Biochemist: The target is a DUF4258 domain-containing protein from Halobacteroidaceae: MLLSEFMLNGKCFRVEGTTHALERMKEREVDEELVAAIVLSLDHKLLEYNNTGEEVAIIDQEHNLAIIIEVREFKAVVITVINKANIHIKDGTKLEEIA

The starting nanobody is: QVQLVESGGGLVQPGGSLRLSCVASGFDDSDYYYYSTGWFRQAPGKEREGLSRIYNRSPSATSYSDSVKGRFTISRDNAKNTVYLQMNSLKPEDTAVYYCARSAYRRGNKKYYDYWGQGTQVTVSS

Structural biologist: Every structure and every effect on binding we discuss is computed rather than measured.

Biochemist: Numbering each chain sequentially, the first trial is Tyr112Pro in the binder's CDR3. What happens?

Structural biologist: Tyr112 only grazes target Glu33. With proline, predicted binding is stronger, and this becomes the parent sequence, the one the next changes are made in. Pro112 rests against target Asp31, and its ring may also steady the loop.

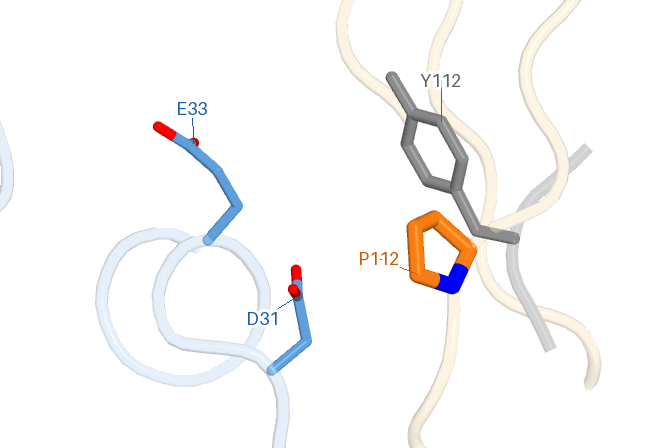
Tyr112Pro is shown with the old side chain gray, the new one orange, and target Asp31 and Glu33 blue. Each close-up shows one of several predicted models, with close polar atoms joined by dashes; the text counts only contacts that most of the models share.

Biochemist: What about Ser58Arg/Pro59Asn in CDR2?

Structural biologist: Ser58 hydrogen-bonds to target Asp43 and the Leu40 backbone, while Pro59 lies against Asp43. Predicted binding is far weaker, with no reliable placement of the binder. Arginine may be too large for the serine's space, though either change could be responsible.

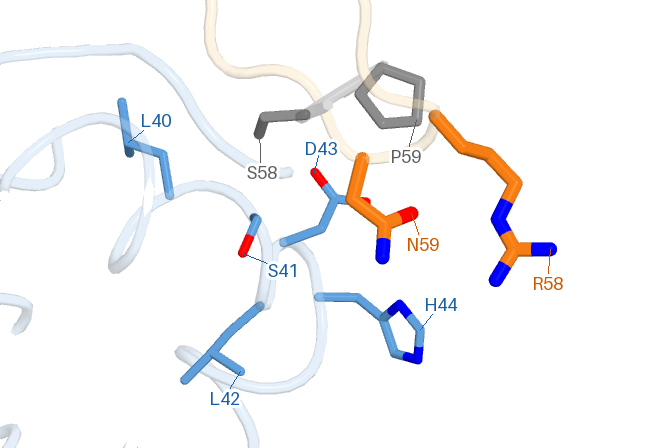
Ser58Arg/Pro59Asn is overlaid on the parent's pose near target Leu40, Ser41 and Asp43.

Biochemist: And Lys110Asn in CDR3?

Structural biologist: Lys110 touches target Val30, Leu34 and Leu65, and hydrogen-bonds to Asn83 and the backbones of Asp31 and His63. Predicted binding is about the same, so the parent sequence stays. Asn110 keeps just the Asp31 backbone bond and the Leu34 contact, suggesting that lysine's charge and reach are dispensable.

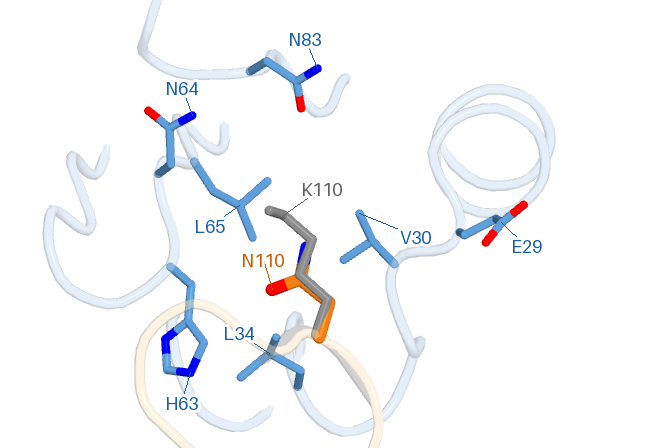
Lys110Asn appears with target Val30, Leu34, His63, Leu65 and Asn83.

Biochemist: How does Ser58Ile/Arg107Gln/Lys111Arg fare?

Structural biologist: Ser58 bonds to target Leu40 and Asp43. In CDR3, Arg107 forms a salt bridge with target Glu62, and Lys111 touches target Glu29. This variant is predicted to bind far more weakly, and its position is uncertain. Losing the serine hydroxyl and the arginine charge could both matter.

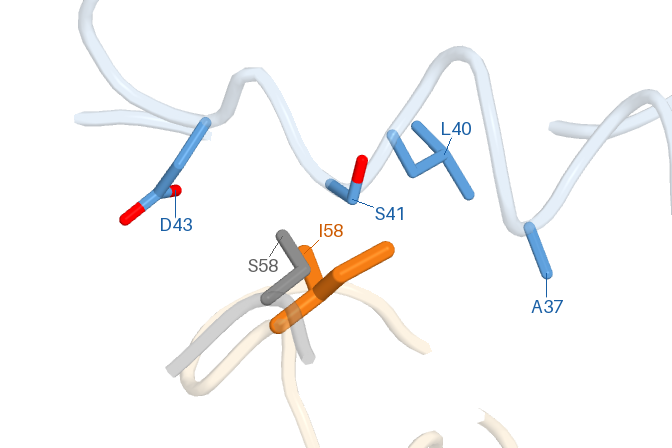
Ser58Ile is drawn beside target Ala37, Leu40, Ser41 and Asp43.

Biochemist: What does Thr62Ser do in CDR2?

Structural biologist: Thr62 pairs backbone to backbone with Met7, on a target strand. Predicted binding is essentially unchanged, and threonine stays. Serine makes the same bond, so the extra methyl group probably matters little.

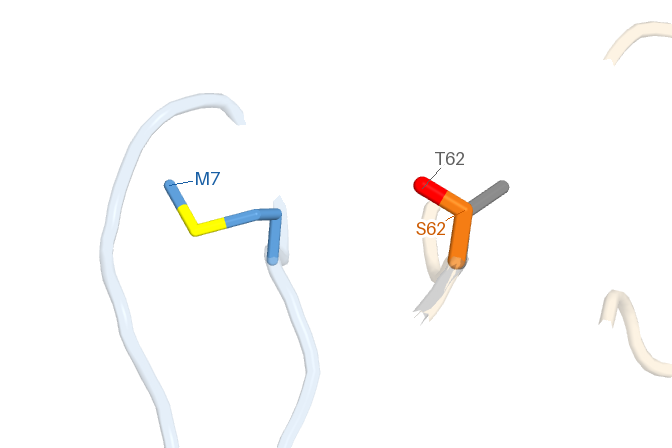
Thr62Ser sits next to target Met7.

Biochemist: What about Arg107Leu?

Structural biologist: Arg107 holds that salt bridge to target Glu62. Leucine gives weaker predicted binding and is not kept. It lies against target Val30, Leu34 and His63 instead, while binder Tyr105 loses its hold on target Asp31. The new hydrophobic contacts apparently cannot repay the lost polar ones.

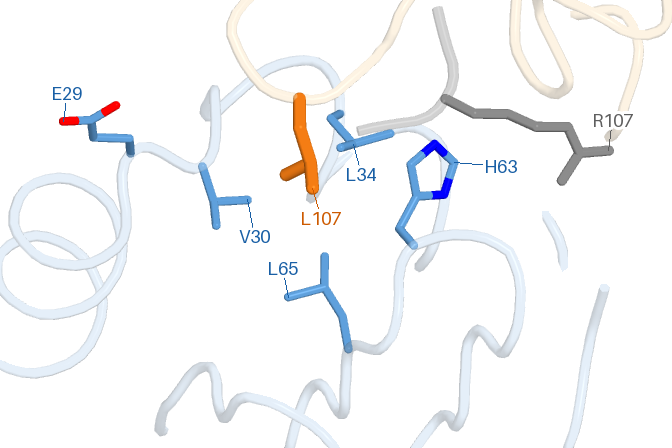
Arg107Leu is shown near target Val30, Leu34 and His63, with the parent overlaid on the new pose.

Biochemist: And Ser60Gly in CDR2?

Structural biologist: Ser60 hydrogen-bonds to target Asp43 through both backbone and side chain. Predicted binding weakens, so serine stays. Glycine merely brushes target Met7, Leu8 and Asp43. The missing hydroxyl and a looser loop are both plausible causes.

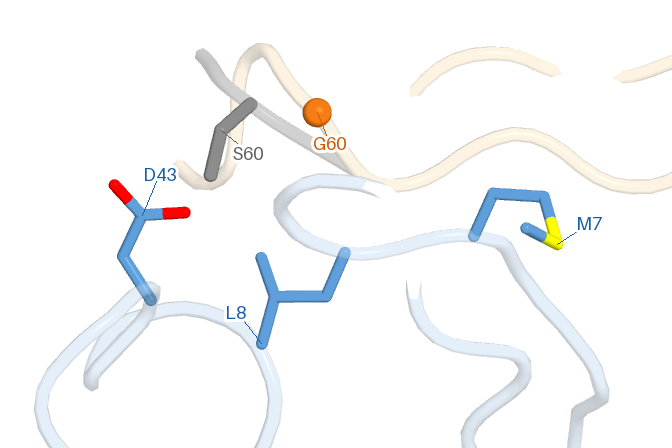
Ser60Gly appears with target Met7, Leu8 and Asp43.

Biochemist: What comes of Ala61Met/Arg106Tyr/Arg107His?

Structural biologist: Ala61 in CDR2 touches target Phe6. In CDR3, the Arg106 backbone bonds to target His63, and Arg107 pairs with target Glu62. Predicted binding is much weaker, and no trustworthy complex emerges. Crowding by methionine may compound the loss of the salt bridge, but the effects cannot be separated.

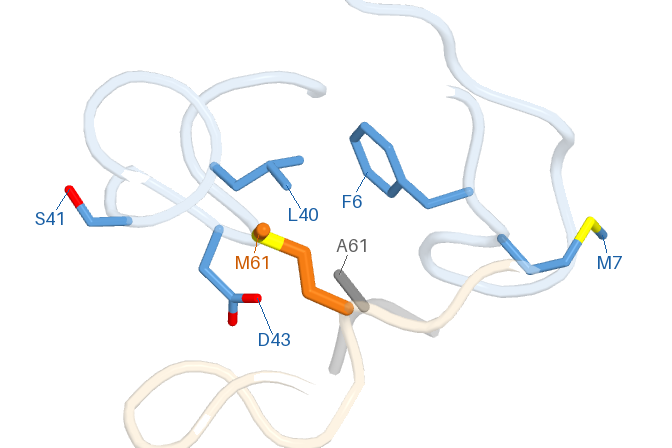
Ala61Met is overlaid on the parent's pose near target Phe6, Met7 and Leu40.

Biochemist: How about Pro59Glu/Tyr113Ile?

Structural biologist: Pro59 rests on target Asp43, and Tyr113 in CDR3 has no lasting target contact. The pair strengthens predicted binding, and both enter the parent sequence. The Glu59 backbone bonds to Asp43, while Ile113 makes no steady contact either. CDR2 trades some bonds, with Ser60 reaching the target's Asn9 backbone and giving up its side-chain bond to Asp43. Replacing proline frees a backbone NH, which may help, though neither change is tested alone.

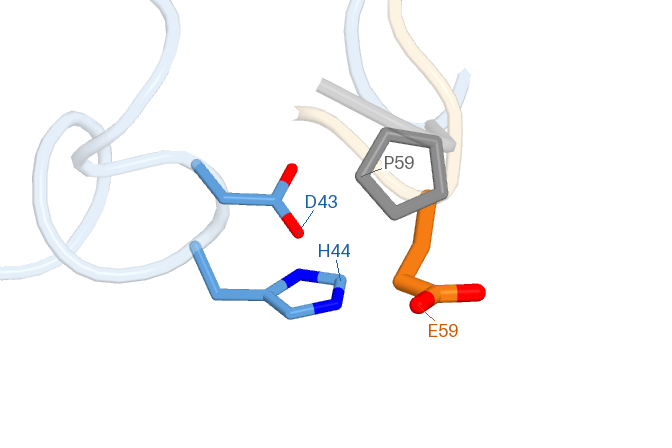
Pro59Glu is drawn with target Asp43 and His44.

Biochemist: What happens with Tyr105Arg/Asn109Pro in CDR3?

Structural biologist: Tyr105 lies on target Leu34 and bonds to its backbone and to Asp31. The Asn109 backbone bonds to target His63. Predicted binding is weaker, and the pair is dropped. Arg105 forms a salt bridge with Asp31, but Pro109 loses steady contact. Proline's lack of an NH may be the cost, as may the loss of the aromatic ring.

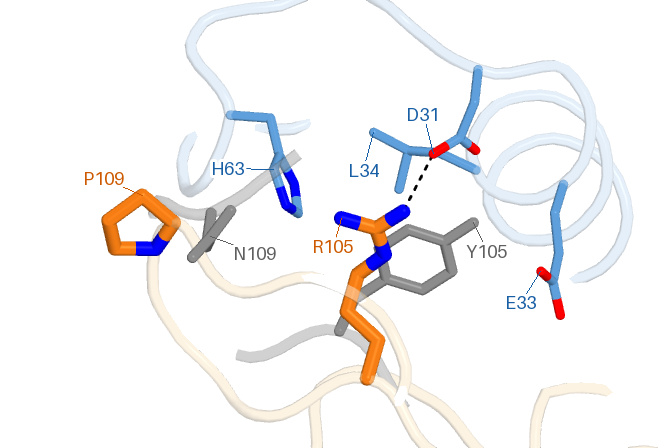
Tyr105Arg/Asn109Pro is shown with target Asp31, Glu33, Leu34 and His63.

Biochemist: And Ser58Ile/Ala61Val/Gly108Asn?

Structural biologist: Ser58 bonds to target Asp43, Ala61 now touches target Leu40, and Gly108 in CDR3 pairs with the target's Glu62 backbone. The prediction is far weaker binding, without a dependable arrangement of the partners. Each change enlarges a small residue close to the target, so crowding is a reasonable guess.

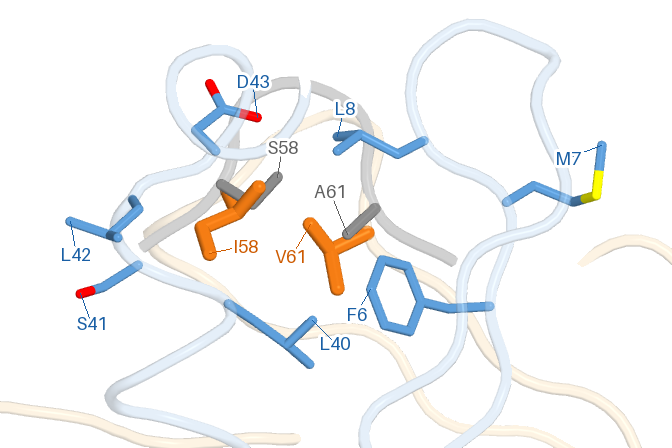
Ser58Ile and Ala61Val appear near target Phe6, Met7, Leu40 and Asp43.

Biochemist: What does Tyr34Gln/Glu59Ala/Arg107Gly do?

Structural biologist: Binder Tyr34, in CDR1, nestles among target Leu34, Ala37, Ile38 and His63 and hydrogen-bonds to Asp60. The Glu59 backbone bonds to target Asp43, and Arg107 pairs with target Glu62. Predicted binding becomes much weaker, and the model is too uncertain to show new contacts. Removing the aromatic ring and the salt bridge together is the likely reason.

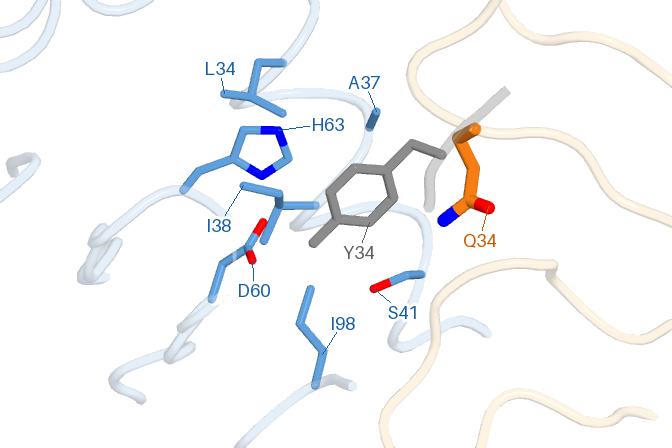
Tyr34Gln is drawn among target Leu34, Ala37, Ile38, Asp60 and His63.

Biochemist: How does Tyr33Ser/Ala61Gly/Lys110Tyr fare?

Structural biologist: Tyr33 in CDR1 contacts target Glu62, Ile98 and Ala99. Ala61 touches target Leu40, and Lys110 lies along target Val30, Leu34 and Leu65. Predicted binding is stronger, and all three join the parent sequence. Ser33 bonds to target His63, while Gly61 makes only faint contact. Tyr110 covers target Glu29, Val30, His63 and Leu65 and bonds to the Asp31 and His63 backbones. Its ring may suit this partly hydrophobic patch, but the gain belongs to the set.

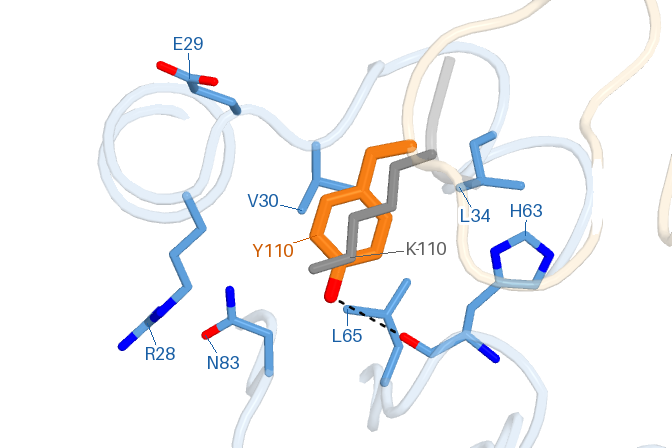
Lys110Tyr is shown with target Glu29, Val30, Leu34, His63 and Leu65.

Biochemist: What about Glu59Ser/Tyr105Phe/Asn109Ser?

Structural biologist: Glu59 bonds through its backbone to target Asp43, with their like charges close together. Tyr105 bonds to target Asp31 and Leu34, and the Asn109 backbone to target His63. Predicted binding hardly moves, so the parent sequence stands. Both serines keep the backbone bonds, and Ser59 adds a side-chain bond to Asp43. Phe105 keeps the packing without the hydrogen bonds. The backbones and the ring may be what count, although gains and losses could cancel.

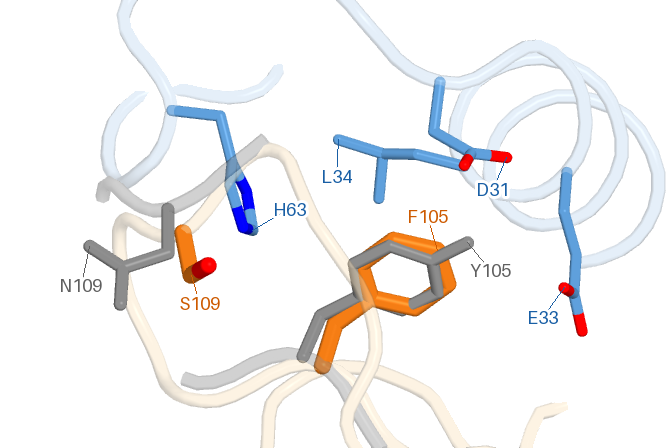
Tyr105Phe and Asn109Ser appear with target Asp31, Glu33, Leu34 and His63.

Biochemist: And Tyr34Ile/Tyr110Val/Lys111Tyr?

Structural biologist: Tyr34 sits against the target helix around Ala37 and bonds to Asp60. Tyr110 covers the patch around target Val30 and His63, and Lys111 touches target Glu29. Weaker predicted binding follows, and nothing is carried forward. Ile34 loses Ala37 and Asp60, Val110 loses Glu29 and His63, and Tyr111 still touches Glu29. The shorter side chains probably cannot reach as the tyrosines do. Since position 110 tolerates asparagine in place of lysine, I suspect position 34 more.

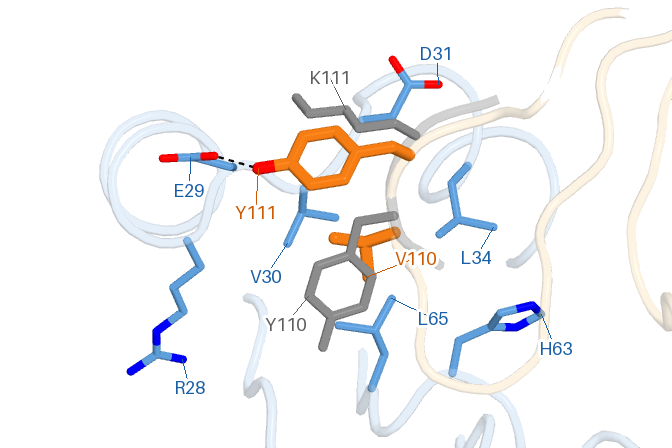
Tyr110Val and Lys111Tyr are drawn near target Glu29, Val30, His63 and Leu65.

Biochemist: What does Gly61Ala do?

Structural biologist: Gly61 skims target Met7, Leu8 and Leu40. Predicted binding stays level, and glycine remains. Ala61 regains contact with Leu40 as binder Ser58 loses it. This suggests that the gain from Tyr33Ser/Ala61Gly/Lys110Tyr comes from position 33, position 110 or both.

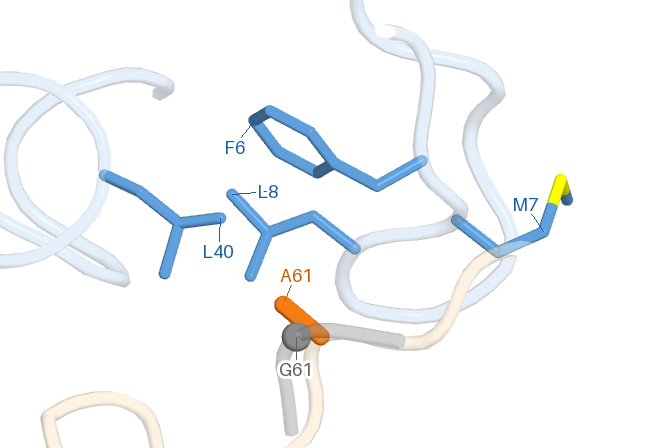
Gly61Ala is shown beside target Phe6, Met7, Leu8 and Leu40.

Biochemist: Which design ranks highest overall?

Structural biologist: The one carrying Tyr33Ser/Pro59Glu/Ala61Gly/Lys110Tyr/Tyr112Pro/Tyr113Ile. Its predicted binding is far stronger than the starting nanobody's, with moderate confidence in the modelled interface. Its sequence is: QVQLVESGGGLVQPGGSLRLSCVASGFDDSDYSYYSTGWFRQAPGKEREGLSRIYNRSESGTSYSDSVKGRFTISRDNAKNTVYLQMNSLKPEDTAVYYCARSAYRRGNYKPIDYWGQGTQVTVSS

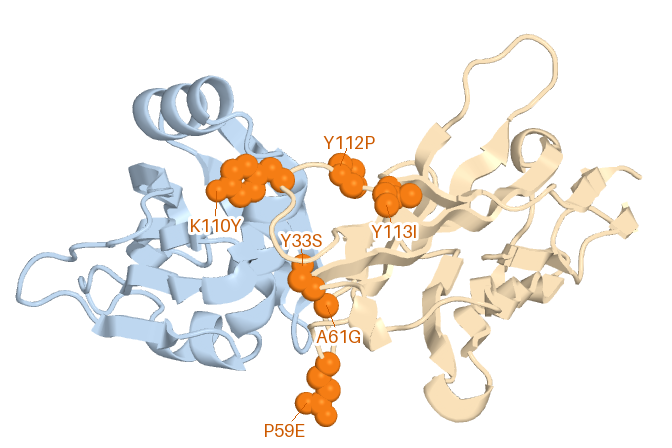
The whole final complex has the target in pale blue, the binder in pale orange, and side chains that differ from the start as orange spheres.

Biochemist: So what does this target want from a binder?

Structural biologist: The predictions favor aromatic rings around the target helix that carries Leu34. Binder Tyr34 lies against it while bonding to target Asp60, position 105 takes tyrosine or apparently phenylalanine, and Tyr110 covers nearby target Val30 and Leu65. That evidence comes from combined changes. Single changes support Arg107 facing target Glu62, Pro112 against target Asp31, and serine over glycine at 60.

In CDR2, they favor small residues near target Leu40 and Asp43: serine at 58, and glycine or alanine at 61. Binder positions 59, 62, 108 and 109 bond through their backbones. Serine appears acceptable at 59, 62 and 109, while glycine is the safer choice at 108.

They argue against bulk at 58 or 61, proline at 109, and giving up Tyr34 or Arg107, though only the warning about Arg107 rests on an isolated change.